# Editing a nanobody against an ABM domain protein

The surface this nanobody covered was built from helices of an ABM domain-containing protein from Actinomycetota. It mixed alanines and larger hydrophobic residues with polar and charged side chains. All structures and changes in binding described here came from computation, not from experiment.

Target sequence: MFCVISQWTATEDLSDELEATVQNAFVPGIMALGAVSVHFVETDERSMQVVTVYPDEETANVAREKQEAIRAQAVDQMPVQYVGEVRGRVFANG

Starting nanobody: QVQLVESGGGLVQAEGSLRLSCLVSGDIDDIFFMGWYRQAPGKQREFVARIFSNDYIQYADSVRGRFTISKDNSKKTLYLQMGSLQPEDTAVYYCRLWADGDYWGQGTQVTVSS

Computed backbone of the complex, before any changes:
Amino acid sequence: MFCVISQWTATEDLSDELEATVQNAFVPGIMALGAVSVHFVETDERSMQVVTVYPDEETANVAREKQEAIRAQAVDQMPVQYVGEVRGRVFANG
Amino acid sequence: QVQLVESGGGLVQAEGSLRLSCLVSGDIDDIFFMGWYRQAPGKQREFVARIFSNDYIQYADSVRGRFTISKDNSKKTLYLQMGSLQPEDTAVYYCRLWADGDYWGQGTQVTVSS
């Protein structure tokens, strides 16, 4: 398994509309890239991480351009800003 | 090549209705969303409505309750049913499709007279 973790900030408080957009549009869009799971995690006031788990690094690499393009759509459609990402092998999981 | 062609624009009286169509030609896979945007003279292009591949729909607040977006996958066509039109709705309306690329139509003029 291979994980992509991105960091985000919000320019406004998280609204019900933003949560609905993420749940109903962006989660399915990322899952369609071949992810095993994706989690949008509020880590602090107006700070969020997106944890995307792929079955392997090859799947994550094939998905990379489209995932980055989907991030640009998130910035266009919601009051959020992309900070950066880290990528790594999942060496232990439950 | 993917092309988007809008139709259905025109001149209409306030409180009237119009239906815009956007025909998608060419082969395209993995559509994330399709939508309508508009640009009034001297203003920036703004979001009107979008529909995602799983049929989730969003509207700008200014059109919610008055406009309805829909699609017909068999005809490869996106629609915008516009009701209760006001002069503020006057703009060039653009179809957008986002998938393996970002595609825009050339636009159709909608003019709402008072």
């Amino acid at each position: 398994m291979f994980c992509v973790i991105s960091q985000w900030t919000a320019t406004e408080d998280l609204s019900d509309e933003l949560e609905a957009t993420v749940q109903n549009a962006f989660v399915p869009g990322i899952m369609a890239l071949g992810a095993v799971s994706v989690h949008f995690v509020e880590t602090d006031e107006r700070s969020m991480q997106v944890v995307t788990v792929y079955p392997d690094e090859e799947t994550a690499n094939v998905a990379r351009e489209k995932q980055e393009a989907i991030r640009a759509q998130a910035v266009d459609q919601m009051p959020v800003q992309y900070v950066g990402e880290v990528r790594g092998r999942v060496f232990a999981n439950g | 090549q993917v092309q988007l062609v809008e139709s259905g624009g025109g001149l209409v009286q306030a409180e009237g209705s119009l239906r815009l169509s956007c025909l998608v030609s060419g082969d395209i896979d993995d559509i994330f969303f399709m939508g309508w945007y508009r640009q009034a003279p001297g203003k920036q292009r703004e979001f009107v409505a979008r529909i995602f591949s799983n049929d989730y729909i969003q509207y700008a607040d200014s059109v919610r309750g008055r406009f309805t977006i829909s699609k017909d996958n068999s005809k490869k066509t996106l629609y915008l049913q516009m009701g209760s039109l006001q002069p503020e709705d006057t703009a060039v309306y653009y179809c957008r499709l986002w998938a393996d690329g970002d595609y825009w139509g050339q636009g159709t003029q909608v003019t709402v007279s008072s």

Numbering runs sequentially along each chain, with no antibody scheme applied. Each variant carried one binder edit and was compared with the template, the best design up to that point.

## Asn54 to Asp

In the binder's CDR2, Asn54 hydrogen-bonded to the backbone of target Asn24. Changing it to Asp brought a large predicted loss, and the variant could not be placed reliably on the target. If the amide had been donating to a backbone carbonyl, a carboxylate could not have replaced it.

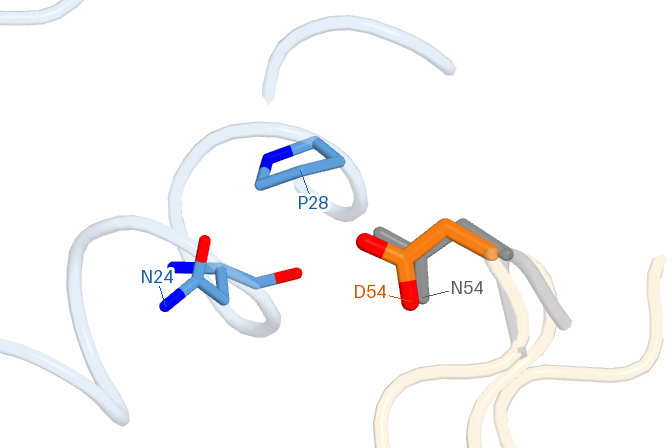
Asn54 to Asp overlaid on the template's pose near target Asn24 and Pro28, with the old side chain gray, the new one orange and target residues blue. The close-ups each come from a single predicted structure, whose polar contacts are dashed; the discussion ignores those that don't recur across predictions.

## Asp30 to Trp

Asp30, in CDR1, touched the target through a backbone hydrogen bond with Lys66. Trp was computed to be favorable, and this variant became the template.

The indole lay against target Lys66, Ala69 and Ile70, probably covering nonpolar surface that a small, charged residue could not use. Elsewhere, binder Tyr56 gained contact with target Ala25 while binder Phe32 lost it.

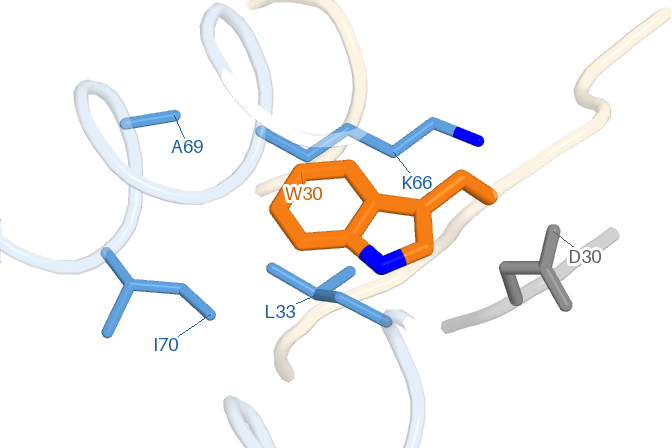
Asp30 to Trp, with target Leu33, Lys66, Ala69 and Ile70.

## Asn54 to Gln

In the new template, Asn54 kept its bond to the target's Asn24 backbone and also rested on Pro28. Gln was computed to be strongly unfavorable, with no dependable binding pose. The amide chemistry was unchanged, so the extra methylene may have made the side chain too long for this spot.

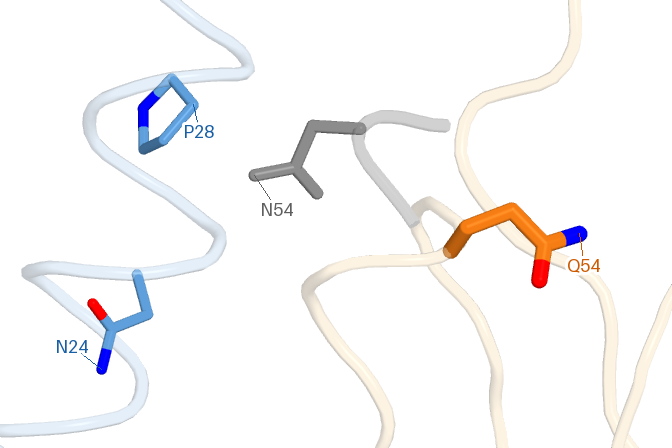
Asn54 to Gln overlaid on the template's pose, near target Asn24 and Pro28.

## Phe52 to Asn

Phe52 of CDR2 sat against target Ala25. Replacing it with Asn gave a predicted loss.

Asn still reached Ala25, and new contacts formed with target Thr21 and Gln77. However, binder Asn54 and Gln58 lost their hydrogen bonds to target Asn24 and Thr21, suggesting that the ring had helped position the rest of the loop.

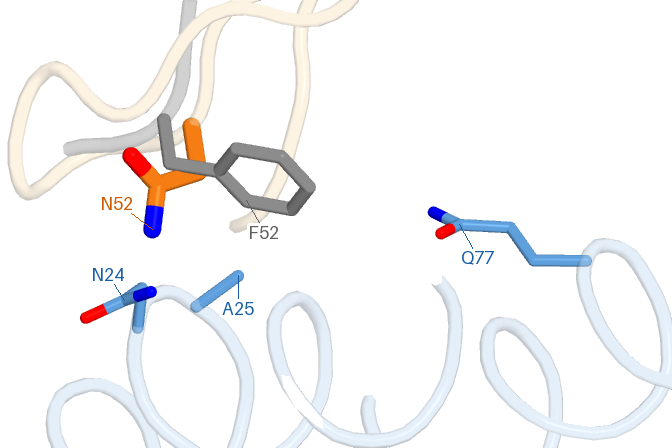
Phe52 to Asn, with target Asn24, Ala25 and Gln77.

## Tyr56 to His

Tyr56, also in CDR2, covered target Asn24 and Ala25. The His variant showed a large predicted loss. The nanobody adopted a different pose, in which His touched only Asn24. The smaller, more polar ring may have been too poor a packing partner to hold the original arrangement.

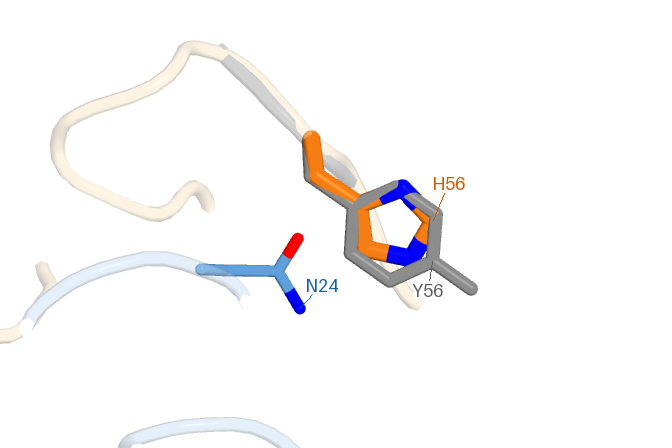
Tyr56 to His near target Asn24, with the template laid onto the variant's pose.

## Arg50 to Gly

Binder Arg50 leaned on target Gln77 from CDR2. Removing its side chain left predicted binding about the same, so the template was kept.

Gly made no lasting contact, but binder Phe52 reached target Phe26, and binder Arg96 and Trp98 engaged target Asp76 through a salt bridge and packing, respectively. These may have offset the missing arginine.

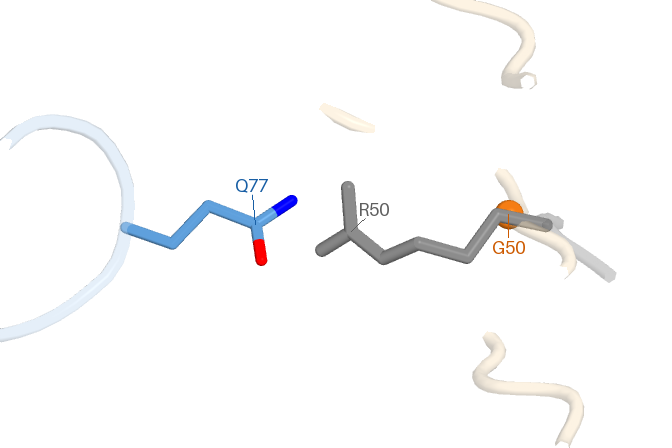
Arg50 to Gly, with target Gln77.

## Phe32 to Val

From CDR1, Phe32 reached target Phe26, Ile70 and Gln73. Val was computed to be highly unfavorable.

The binder settled into another pose, with Val against target Ala25. The phenyl ring had bridged two helical stretches of the target, and a short, branched side chain probably could not span that gap despite being hydrophobic.

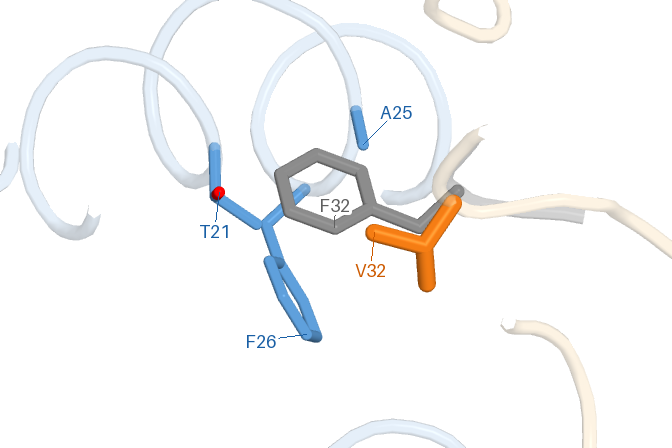
Phe32 to Val near target Thr21, Ala25 and Phe26, with the template laid onto the variant's pose.

## Arg50 to Thr

This edit put Thr in place of the binder arginine that lay against target Gln77. The predicted loss was large, and no convincing pose emerged. Since Gly had been tolerated, losing the Gln77 contact could not explain this alone. Thr's branched shape may have disturbed its neighbors, but the contacts left the cause open.

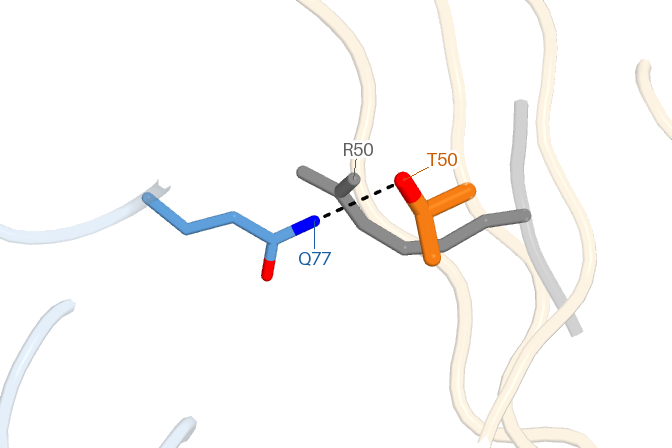
Arg50 to Thr overlaid on the template's pose, near target Gln77.

## Asp29 to Ile

Asp29 in CDR1 only grazed target Lys66. Ile was computed to be unfavorable. The pose changed, and Ile found no consistent partner on the target. Asp may have contributed through loop shape or a loose attraction to the lysine, though so faint a contact explained little.

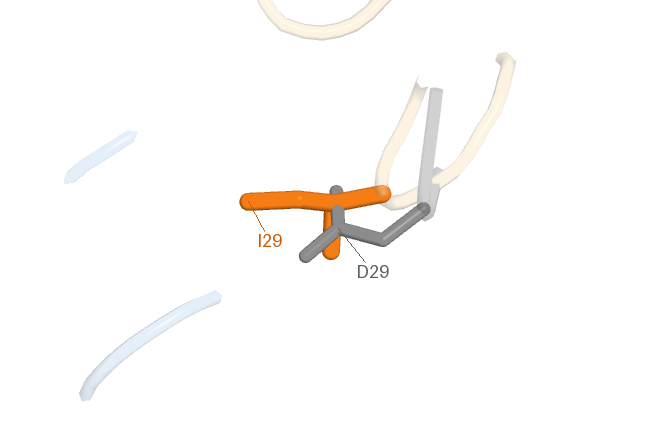
Asp29 to Ile, with the template laid onto the variant's pose and no target residue close enough to draw.

## Gln58 to Asn

Gln58 of CDR2 formed a hydrogen bond with target Thr21. Shortening it to Asn produced a predicted gain, and the edit joined Trp30 in the template.

The hydrogen bond survived. Binder Phe52 now also touched target Thr21 and Phe26, and binder Tyr56 reached Thr21. The shorter amide probably let both rings settle closer to the helix.

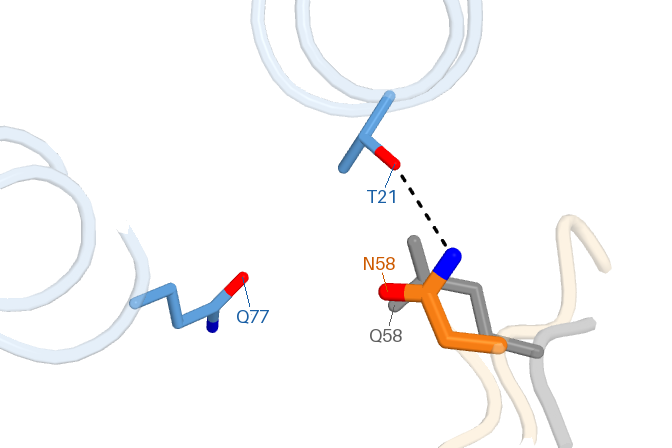
Gln58 to Asn, with target Thr21 and Gln77.

## Phe33 to Tyr

Phe33 in CDR1 rested against target Gln73. With Tyr, computed binding was essentially unchanged, and Phe stayed.

Tyr kept the packing and added a hydrogen bond to Gln73. Such a bond can merely replace one with water, which may be why it brought no clear benefit.

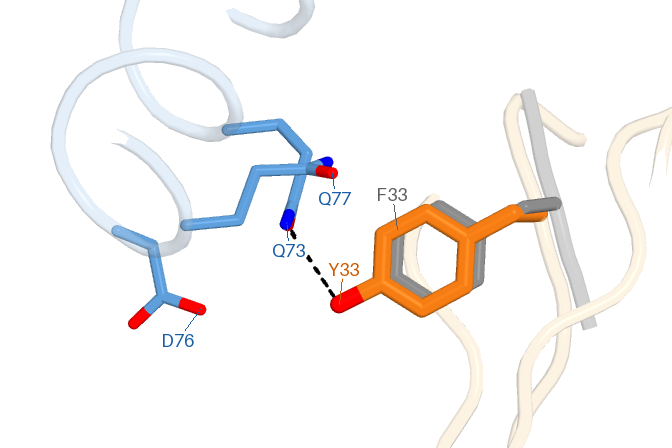
Phe33 to Tyr, with target Gln73, Asp76 and Gln77.

## Tyr56 to Val

By now, binder Tyr56 spanned target Thr21, Asn24 and Ala25. Val led to a large predicted loss, leaving the complex without a trustworthy pose. A compact aliphatic group probably could not cover as much of the helix as a flat ring.

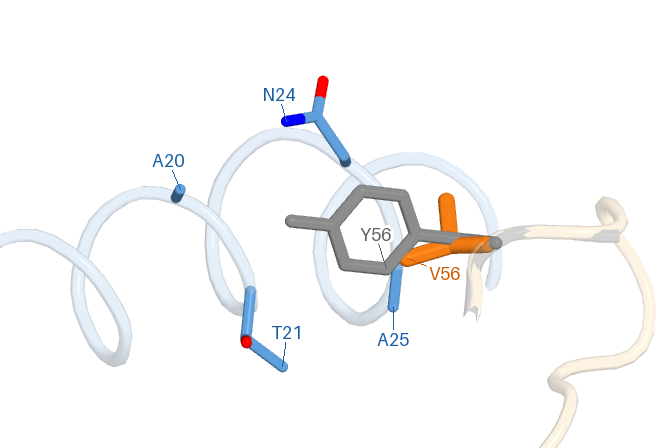
Tyr56 to Val overlaid on the template's pose, near target Ala20, Thr21, Asn24 and Ala25.

## Tyr56 to His, alongside Asn58

His was tried again in place of the binder tyrosine covering target Thr21, Asn24 and Ala25, this time with Asn58 present. It was computed to be unfavorable, though by a smaller margin than before.

His touched all three residues plus Ala20 and hydrogen-bonded to Thr21, while binder Asp100 formed a salt bridge with target Lys66. But target Ala69 lost both its contact with binder Trp30 and its backbone hydrogen bond with binder Trp98. The new polar contacts apparently did not make up for those losses and a less hydrophobic ring.

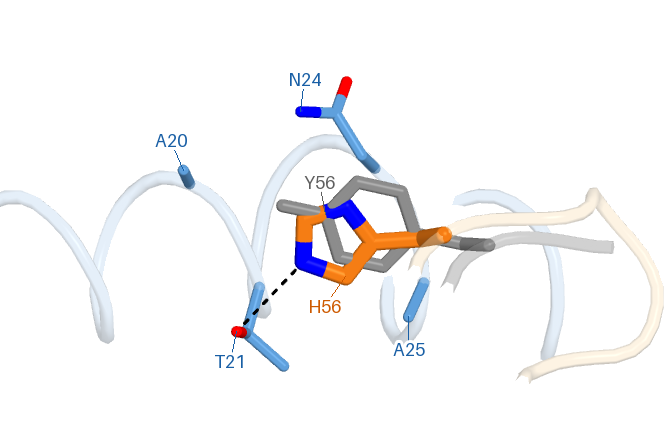
Tyr56 to His, with target Ala20, Thr21, Asn24 and Ala25.

## Trp30 to Phe

Binder Trp30 lay across target Lys66, Ala69 and Ile70. Swapping it for Phe caused a large predicted loss.

Phe kept Lys66 and Ile70 but touched Leu33 instead of Ala69, and binder Phe52 came away from target Phe26. The indole's breadth may have mattered, although these modest shifts did not fully account for the size of the drop.

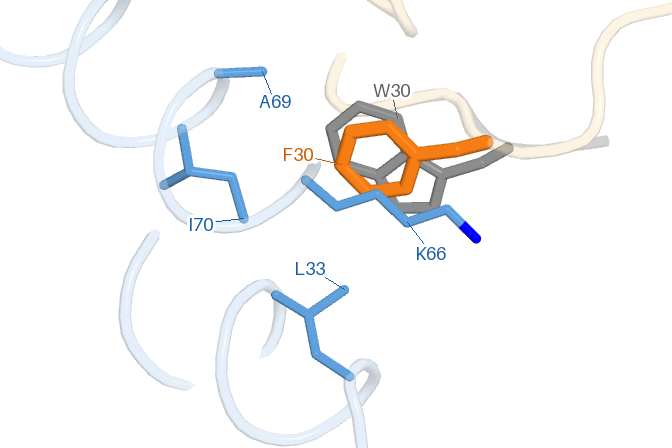
Trp30 to Phe, with target Leu33, Lys66, Ala69 and Ile70.

## Asn54 to Ser

Binder Asn54 still made its hydrogen bond to the backbone of target Asn24. Ser was computed to be favorable and was carried forward with Trp30 and Asn58.

Ser preserved that bond and nestled against target Pro28, while binder Tyr56 extended to target Ala20. Together with the Asp and Gln results, this suggested a tight site suited to a small, neutral hydrogen-bond donor.

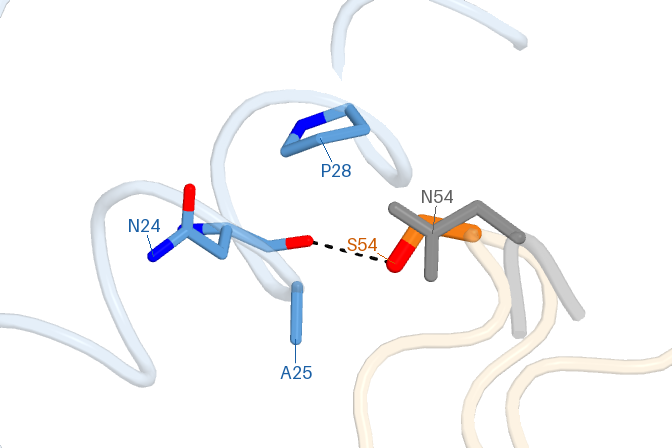
Asn54 to Ser, with target Asn24, Ala25 and Pro28.

## Tyr56 to Phe

Binder Tyr56 now covered target Ala20, Thr21, Asn24 and Ala25. Phe was computed to be roughly neutral, so Tyr remained. The same residues stayed in contact. Given the losses with His and Val, the six-membered aromatic ring appeared to matter and the hydroxyl did not.

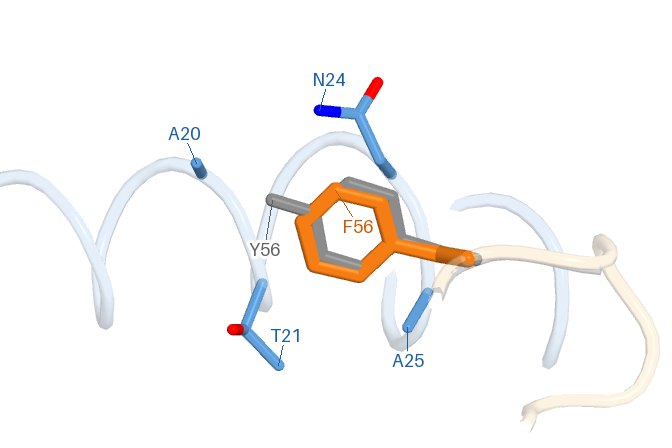
Tyr56 to Phe, with target Ala20, Thr21, Asn24 and Ala25.

## Trp30 to Val

Val was substituted for the binder tryptophan resting on target Lys66, Ala69 and Ile70. The result was a large predicted loss.

Val only brushed Lys66. Binder Phe32 picked up target Gly29, and binder Trp98 packed against Ala69 and Ile70 but gave up its hydrogen bond to the Ala69 backbone. As with Phe, a smaller hydrophobe seemed unable to stand in for the indole.

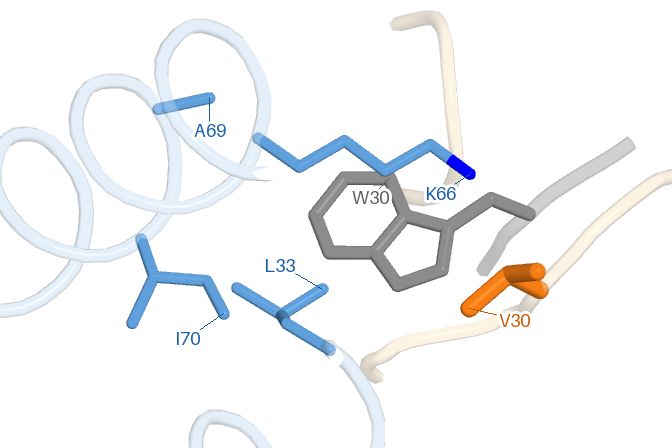
Trp30 to Val, with target Leu33, Lys66, Ala69 and Ile70.

## Trp30, Ser54 and Asn58 together

The best design combined Asp30 to Trp, Gln58 to Asn and Asn54 to Ser. It showed a large predicted gain over the start, with a confidently modelled interface.

Final nanobody: QVQLVESGGGLVQAEGSLRLSCLVSGDIDWIFFMGWYRQAPGKQREFVARIFSSDYINYADSVRGRFTISKDNSKKTLYLQMGSLQPEDTAVYYCRLWADGDYWGQGTQVTVSS

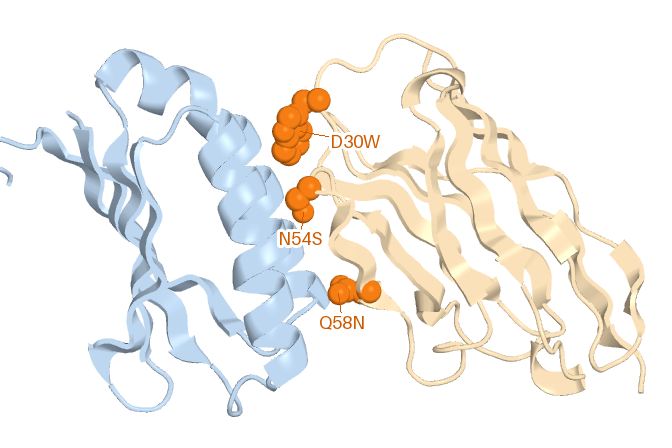
The final complex, with the target pale blue, the binder pale orange and the side chains that differ from the start as orange spheres.

## What this target wants from a binder

The predictions favored broad aromatic coverage of the helices. That meant binder Trp30 over target Lys66, Ala69 and Ile70, and binder Phe32 between target Phe26 and Ile70. In CDR2, it meant Phe52 against target Thr21, Ala25 and Phe26, and Tyr or Phe at 56 along target Ala20 to Ala25. Binder position 33 accepted either Phe or Tyr against target Gln73.

Hydrogen bonds in CDR2 were best made by short, neutral side chains: Ser54 to the target's Asn24 backbone and Asn58 to target Thr21. Binder Trp98 bonded to the target's Ala69 backbone, and framework Arg64 paired with target Glu17 despite the like charge of binder Asp61 nearby, but none of these three was edited.

The predictions argued against smaller side chains in place of the aromatics at binder positions 30, 32, 52 and 56, against Asp or Gln at 54, and against Ile at 29. Position 50 tolerated Gly but not Thr, so Arg was the cautious choice there.